An antibody approaching this site on a DUF1330 domain-containing protein from Sphingomonadales faces a mixed chemical problem. The surface is largely helical, with alanine, valine, leucine and proline lying among acidic side chains. Covering the nonpolar parts is favorable, but it risks stripping water from the neighboring carboxylates. The structures and binding effects described here are all computed, and none of these antibodies has been made or assayed.

The target sequence: MTAYLIVTARIDDPDAFAAYVEAVQPLIAEHGGKLVGRGTPPVVLEGDWPWHTVGVLTFPSMEAAERFWHSPEYVEVKKLREGNSQFQVLLAQANA

The starting antibody variable domains: VH: EVQLVESGGGLVQPGRSLRLSCAASGFTYSIDLSHWVRQAPGKGLEWVSGISGYGSYTGYADSVKGRFTISRDNAKNSLYLQMNSLRAEDTALYYCAKLIFFIRKPGRILVVWGQGTMVTVSS VL: DIQMTQSPSSVSASVGDRVTITCRATQGIFIFLAWYQQKPGKAPKLLIYAVSRLQSGVPSRFSGSGSGTDFTLTISSLQPEDFATYYCQQRLGIEWTFGGGTKVEIK

Here is the predicted structure of the unmutated complex.
Amino acid sequence: MTAYLIVTARIDDPDAFAAYVEAVQPLIAEHGGKLVGRGTPPVVLEGDWPWHTVGVLTFPSMEAAERFWHSPEYVEVKKLREGNSQFQVLLAQANA
Amino acid sequence: EVQLVESGGGLVQPGRSLRLSCAASGFTYSIDLSHWVRQAPGKGLEWVSGISGYGSYTGYADSVKGRFTISRDNAKNSLYLQMNSLRAEDTALYYCAKLIFFIRKPGRILVVWGQGTMVTVSS
Amino acid sequence: DIQMTQSPSSVSASVGDRVTITCRATQGIFIFLAWYQQKPGKAPKLLIYAVSRLQSGVPSRFSGSGSGTDFTLTISSLQPEDFATYYCQQRLGIEWTFGGGTKVEIK
Repeated sequence: MTAYLIVTARIDDPDAFAAYVEAVQPLIAEHGGKLVGRGTPPVVLEGDWPWHTVGVLTFPSMEAAERFWHSPEYVEVKKLREGNSQFQVLLAQANA
Repeated sequence: EVQLVESGGGLVQPGRSLRLSCAASGFTYSIDLSHWVRQAPGKGLEWVSGISGYGSYTGYADSVKGRFTISRDNAKNSLYLQMNSLRAEDTALYYCAKLIFFIRKPGRILVVWGQGTMVTVSS
Repeated sequence: DIQMTQSPSSVSASVGDRVTITCRATQGIFIFLAWYQQKPGKAPKLLIYAVSRLQSGVPSRFSGSGSGTDFTLTISSLQPEDFATYYCQQRLGIEWTFGGGTKVEIK
């Protein structure tokens, strides 16, 4: 079943964010991931939403997404965004 | 200071093989994506192949798939391109290029190119 | 395979002119677009990454814009050192593609 990785972020350093995004894309592809959502500011329709960036990725399964997230390569790439942005990340499975 | 030095080019007959090397120096605590890019005389830039930092993901241009193999040896800070079944249209200056992301200096992207090594494939 | 179409193939311009170079991708590439400058006998030099972020040491007369599939490099006031060939490059994934290049020449 398709898994969704939902990323919300407040970007404190746009250059660090760009570096992170460039470095992570080969790893996302390695695990069958695809970026399907925009990284542009969301339109808030209801509620209090402080995050300036929303990203949506798909993976072919929960297992593929978890393998990506816990891979040694991603643990290293994640360090590029530590301390210069605030990220919240959810992994959810689509119902079939 | 980051430096890339290519070697292994030369004149070779069609159907033969060459192995290009790229020695990297001058960086620590970094992640890099490494690539071979070629430029035929008087022509534009053509991407040939790329490899991720740990070597687990590779890509090839359609024109070289099945003939060329990219690899890296991180202990030696070296990138390689094995070129088999060479053709006249493979004649080009071959650049090593790296995108380097510094873990301790987030937001720094460094793109480094070598000087290139010339490969000439002719009878 | 993502193709990059770059135009014009050449432009003849004078010092002080505004020069605009365009690049189109065959599919969306998000922010994974870079611009390079190359002078004869030299390796390419990165000018702009992530569509609009200037590389360190690049003069502010260079700017990048665009989104999705359509991108632009602008030189606001051409200087003598800017006569060169310019390439766009997509970096979506590990598989790069370069545009065909734009030669900027003295008029």

Numbering runs sequentially along each chain. Antibody residues are marked heavy or light, and all others belong to the target. Each mutant is compared with the parent sequence, meaning the best design up to that point.

The first mutant changes heavy leucine 33 to phenylalanine, heavy phenylalanine 101 to tyrosine and light phenylalanine 30 to leucine. In that order, the original residues touch Pro26; Ala19, Glu22, Ala23 and Leu80; and Leu35 and Gly39. Predicted binding is much weaker. No reliable complex emerges, and with several nonpolar patches altered together, no single substitution can be blamed.

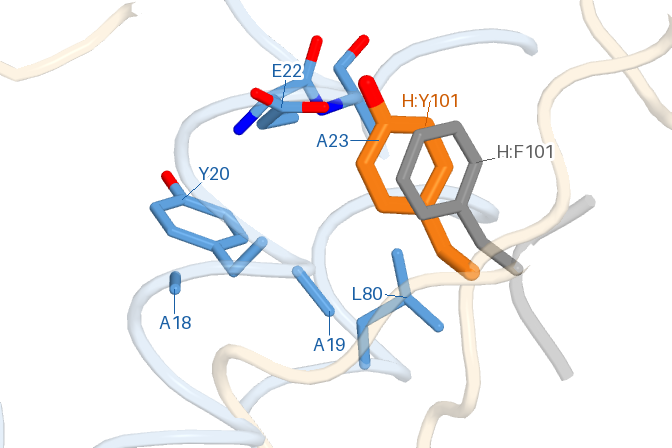
Heavy phenylalanine 101 to tyrosine, overlaid on the parent pose near Ala19, Glu22, Ala23 and Leu80, with the old side chain gray, the new one orange and target residues blue. Only one of the repeated predictions is pictured each time, with dashes for its possible hydrogen bonds; the text follows the consensus of the predictions, so the two can differ.

Heavy serine 56 to tryptophan enlarges a CDR-H2 residue that only grazes Glu30 and Glu73. Computed binding stays about level, so the parent stands. The indole reaches Arg67, but the antibody shifts and heavy Tyr54 leaves Glu73, suggesting that gains and losses cancel.

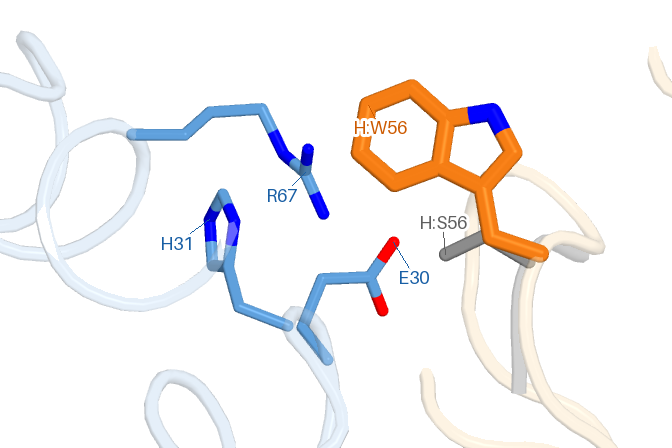
Heavy serine 56 to tryptophan, with Glu30, His31 and Arg67.

The next mutant combines heavy phenylalanine 101 to histidine, heavy proline 106 to serine and light arginine 91 to histidine. The phenylalanine covers the patch around Ala23, the proline brushes Asp13, Ala16, Leu80 and Asn84, and the arginine forms a salt bridge with Glu22. This combination is predicted to weaken binding severely and gives no dependable pose. Lost nonpolar packing, a looser loop and lost charge could each contribute.

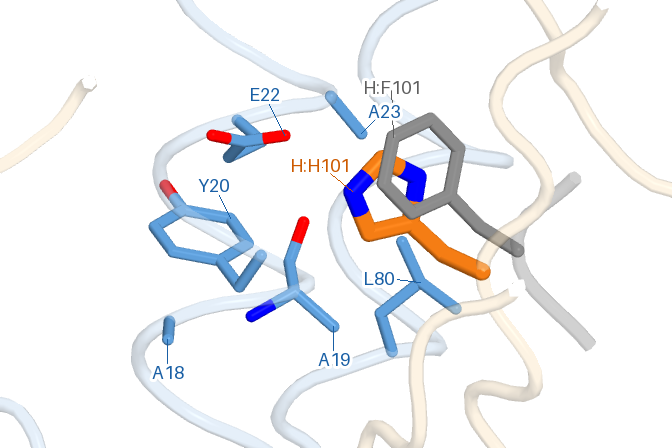
Heavy phenylalanine 101 to histidine, overlaid on the parent pose near Ala19, Glu22, Ala23 and Leu80.

Within the heavy chain, consider tyrosine 54 to asparagine, phenylalanine 102 to valine and isoleucine 103 to arginine together. The original side chains lie against Glu73, at the fringe of Leu80 and against Lys79, respectively. The mutant comes out behind in the prediction. Heavy Asn54 makes a backbone hydrogen bond to Glu30, heavy Val102 has no lasting contact, and heavy Arg103 pairs with Glu76. The pose moves, drawing heavy Phe101 off Ala19 and Glu22, and the polar gains apparently fail to repay the lost packing.

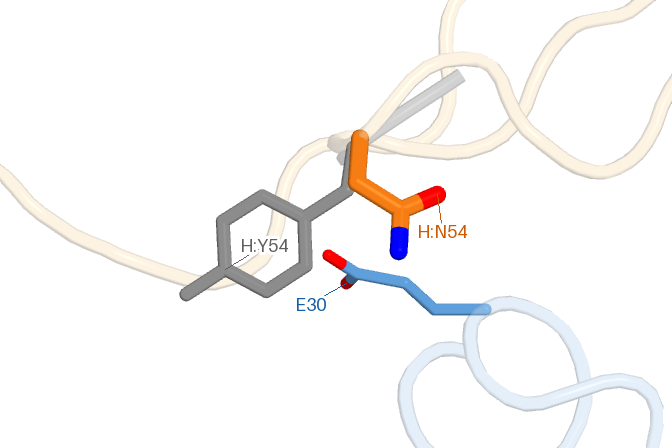
Heavy tyrosine 54 to asparagine, with Glu30.

Heavy tyrosine 54 to aspartate replaces only the ring lying on Glu73. Computed binding goes down sharply. The mutant has no trustworthy pose, plausibly because it trades a broad packing surface for a negative charge near Glu73 and Glu76.

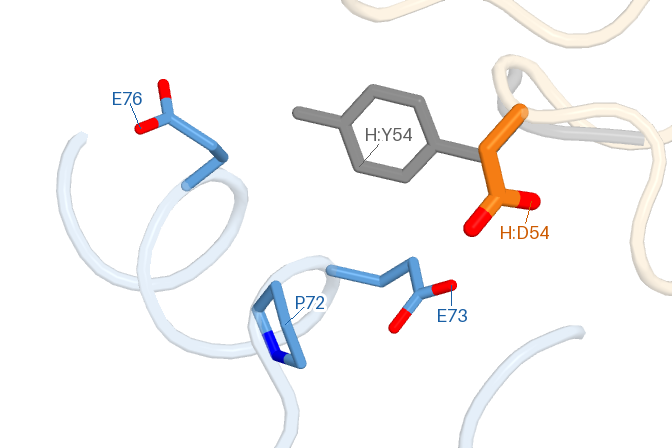
Heavy tyrosine 54 to aspartate, overlaid on the parent pose near Pro72, Glu73 and Glu76.

Heavy isoleucine 103 to proline alters the CDR-H3 residue resting on Lys79. Predicted binding hardly moves, and the substitution is not kept. Proline still meets Lys79, so a compact nonpolar residue seems sufficient, although light Phe30 slips off Leu35.

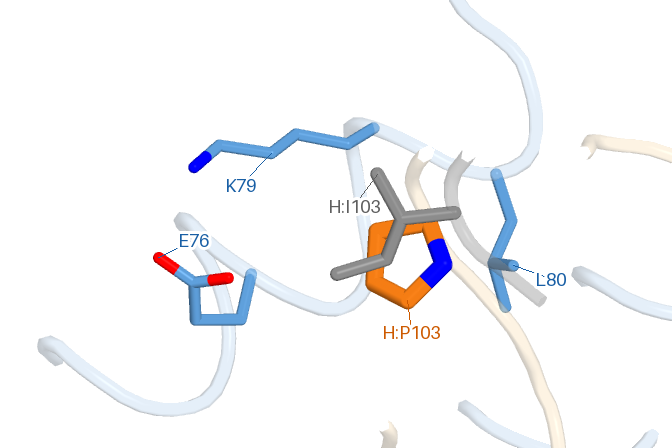
Heavy isoleucine 103 to proline, with Glu76, Lys79 and Leu80.

Heavy phenylalanine 101 to isoleucine removes the ring spanning Ala19, Glu22, Ala23 and Leu80. The prediction is roughly a tie, leaving the parent in place. In a shifted pose, isoleucine settles on Ala23, Pro26 and Leu27, which suggests that this hydrophobic position need not be aromatic.

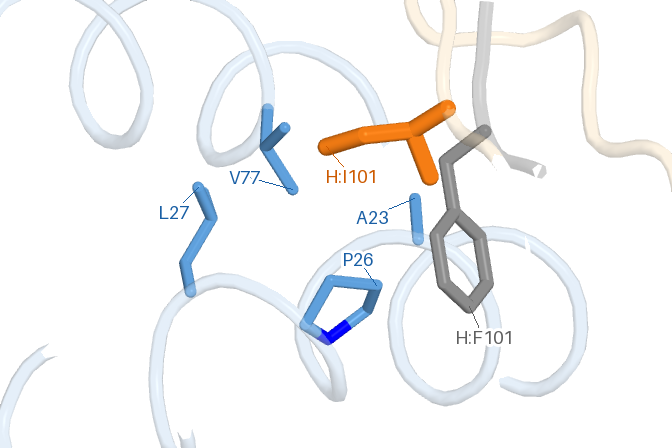
Heavy phenylalanine 101 to isoleucine, with Ala23, Pro26, Leu27 and Val77.

Now take heavy leucine 33 to alanine, light isoleucine 31 to tyrosine and light phenylalanine 32 to tyrosine. The leucine contacts Pro26, both light residues contact Val21, and the phenylalanine also reaches Glu22 and Gln25. This mutant falls far behind in the prediction, with no credible placement on the target. Lost cover over Pro26 and crowding near Val21 are possible causes that cannot be separated.

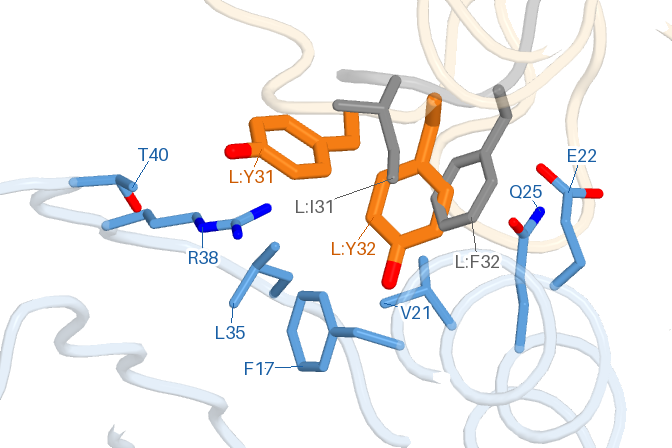
Light isoleucine 31 to tyrosine and light phenylalanine 32 to tyrosine, near Phe17, Val21, Glu22 and Gln25.

Light arginine 53 to proline removes a CDR-L2 side chain that lies on Pro14 and forms a salt bridge with Asp15. Computed binding is essentially unchanged, and the parent stays. Proline only skims Asp15, while heavy Ile109 gains contact with Glu22. The salt bridge may be worth little, as is common for ion pairs exposed to water.

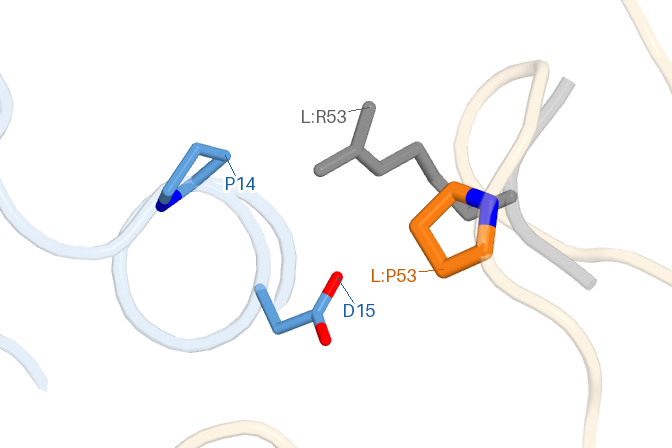
Light arginine 53 to proline, with Pro14 and Asp15.

Heavy arginine 108 to proline changes a CDR-H3 residue with no persistent target contact. It is predicted to strengthen binding, and the mutant becomes the parent sequence. Proline makes no lasting contact either, but the antibody resettles. Heavy Ile31 leaves Glu76 and gains Pro26 and Leu27, heavy Ser52 hydrogen-bonds to Glu30, and the contacts of heavy Tyr54 with Glu73 and heavy Phe101 with Ala19 lapse. Proline restricts the backbone, so it may favor a loop shape suited to this pose.

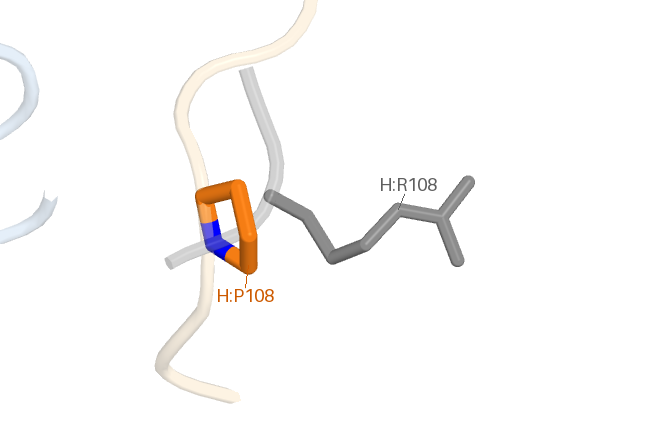
Heavy arginine 108 to proline, with no target residue near enough to draw.

Light arginine 91 to methionine takes the charge from the CDR-L3 partner of Glu22. Predicted binding is far weaker, and no convincing pose remains. Methionine is similarly long and flexible, so the likely cost is leaving the carboxylate without its polar partner.

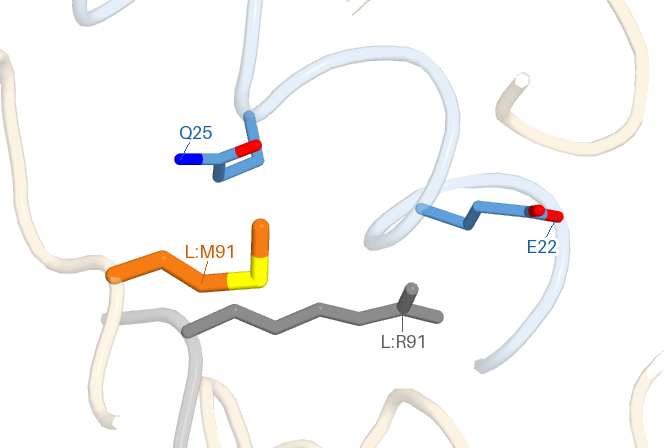
Light arginine 91 to methionine, with Glu22 and Gln25.

Heavy leucine 99 to tyrosine enlarges a residue just within reach of Pro26. Computed binding goes down. Yet tyrosine hydrogen-bonds to the side chain and backbone of Glu22 and lies against Gln25 and Pro26. Light Phe32 loses Leu35, but the contacts do not clearly explain the decline.

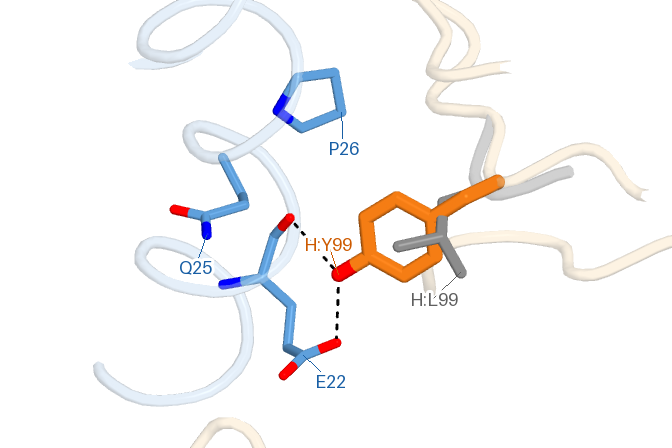
Heavy leucine 99 to tyrosine, with Glu22, Gln25 and Pro26.

Heavy isoleucine 103 to tryptophan replaces a side chain that now sits on Glu73 and Glu76. The substitution is predicted to weaken binding greatly. Tryptophan retains only Glu73. Since proline is tolerated here in the earlier pose, excess bulk is a reasonable suspect.

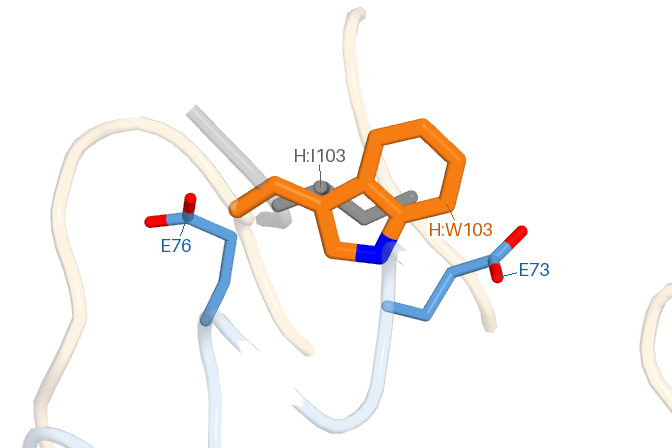
Heavy isoleucine 103 to tryptophan, with Glu73 and Glu76.

Another mutant joins heavy isoleucine 109 to leucine, light phenylalanine 32 to leucine and light valine 51 to isoleucine. The isoleucine touches Glu22, Ala23 and Pro26, the phenylalanine touches Val21, Gln25 and Leu35, and the valine has no regular partner. Predicted binding is stronger, and all three substitutions enter the parent sequence. Heavy Leu109 keeps Glu22 and Pro26, light Leu32 keeps Val21 and Gln25, and light Ile51 stays off the target. A better fit is possible, but these reduced contacts do not account for the gain, and no one substitution can take the credit.

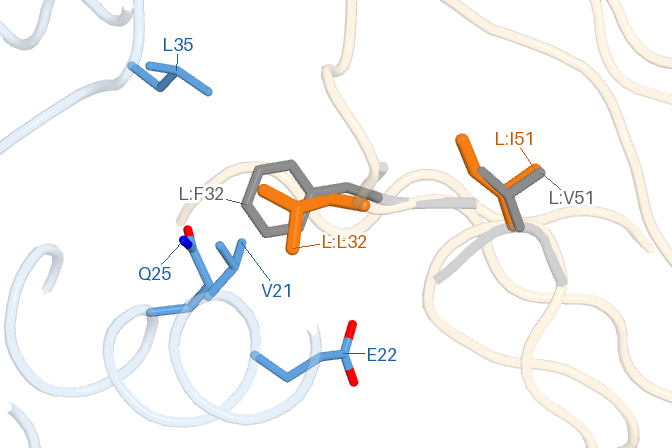
Light phenylalanine 32 to leucine and light valine 51 to isoleucine, with Val21, Glu22, Gln25 and Leu35.

Heavy isoleucine 31 to leucine moves the branch point of a CDR-H1 side chain touching Pro26, Leu27 and Glu73. Computed binding is about the same, so isoleucine stays. Leucine gives up Pro26 but holds the others, suggesting that either isomer serves.

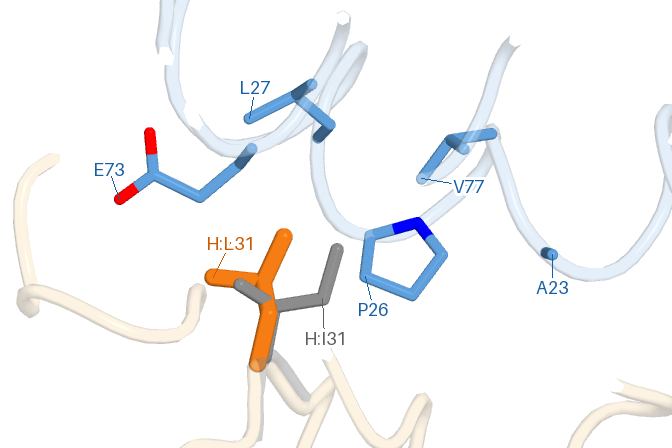
Heavy isoleucine 31 to leucine, with Pro26, Leu27 and Glu73.

Light arginine 91 to tyrosine puts a phenol in place of the cation paired with Glu22. The mutant comes out behind in the prediction. Tyrosine lies against Glu22 and hydrogen-bonds to it, but a neutral donor seems only a partial replacement for a positive charge.

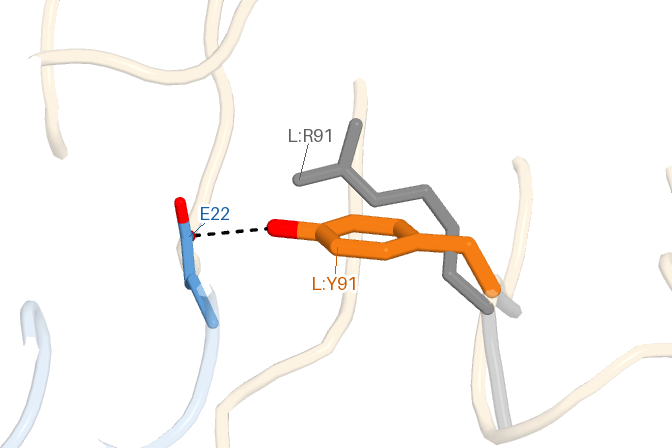
Light arginine 91 to tyrosine, with Glu22.

Light arginine 91 to lysine offers Glu22 an ammonium group instead of a guanidinium. Computed binding goes up, and this becomes the parent sequence. The salt bridge persists. Its presence alone cannot explain the gain, though the slimmer cation may fit more easily.

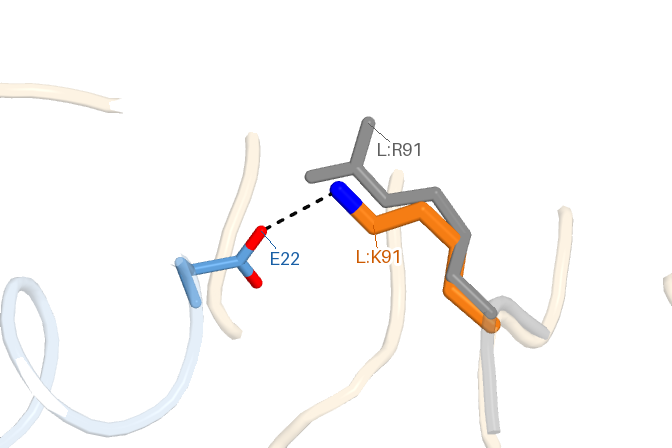
Light arginine 91 to lysine, with Glu22.

Light isoleucine 94 to tyrosine changes a CDR-L3 residue that no longer has a stable target contact. Predicted binding is weaker, and the substitution is dropped. The ring does reach Ala29, so the contacts leave this loss unexplained.

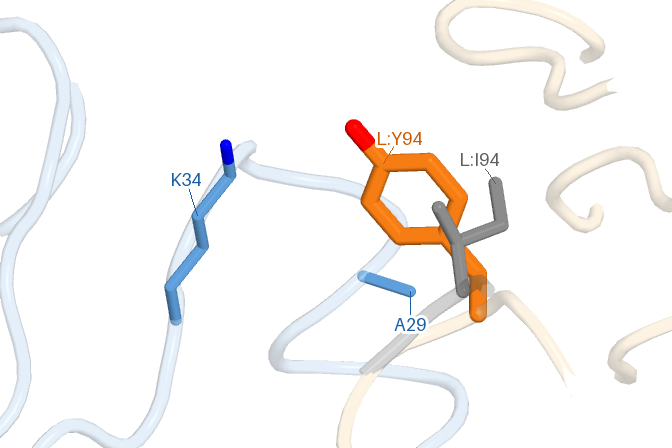
Light isoleucine 94 to tyrosine, with Ala29 and Lys34.

The best design overall carries heavy Pro108 and Leu109 with light Leu32, Ile51 and Lys91. Its modelled interface is confident, and its predicted binding is much stronger than at the start.

Its sequence: VH: EVQLVESGGGLVQPGRSLRLSCAASGFTYSIDLSHWVRQAPGKGLEWVSGISGYGSYTGYADSVKGRFTISRDNAKNSLYLQMNSLRAEDTALYYCAKLIFFIRKPGPLLVVWGQGTMVTVSS VL: DIQMTQSPSSVSASVGDRVTITCRATQGIFILLAWYQQKPGKAPKLLIYAISRLQSGVPSRFSGSGSGTDFTLTISSLQPEDFATYYCQQKLGIEWTFGGGTKVEIK

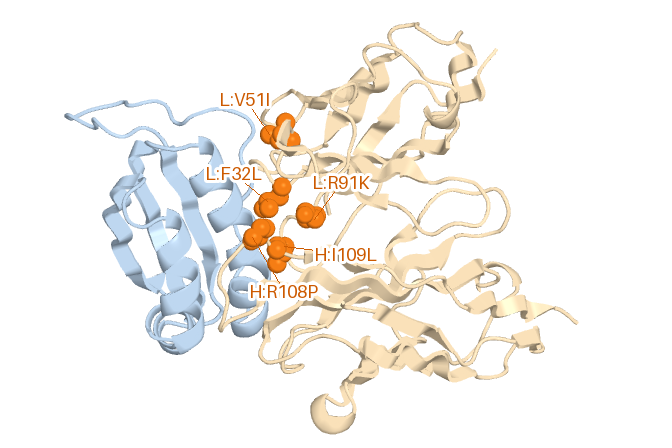
The final complex, with the target pale blue, the antibody pale orange and the substituted side chains as orange spheres.

The predictions favor a positive charge at light 91 facing Glu22, with lysine ahead of arginine, whereas the bridge from light Arg53 to Asp15 appears dispensable. They favor nonpolar side chains over the hydrophobic patches: heavy 31 and 33 around Pro26, heavy 101 on Ala23, Val77 and Leu80, and light 30 to 32 around Val21. In the final model, Glu30 takes hydrogen bonds from heavy Ser52, Ser56 and the CDR-H2 backbone, while heavy Tyr54 lies against it and bonds to Glu73. Heavy 103 suits a modest nonpolar residue, and proline is preferred to arginine at heavy 108, away from the contact surface. The predictions disfavor an uncharged residue at light 91, aspartate at heavy 54, tryptophan at heavy 103, and tyrosine at heavy 99 or light 94, even where the larger ring adds contacts.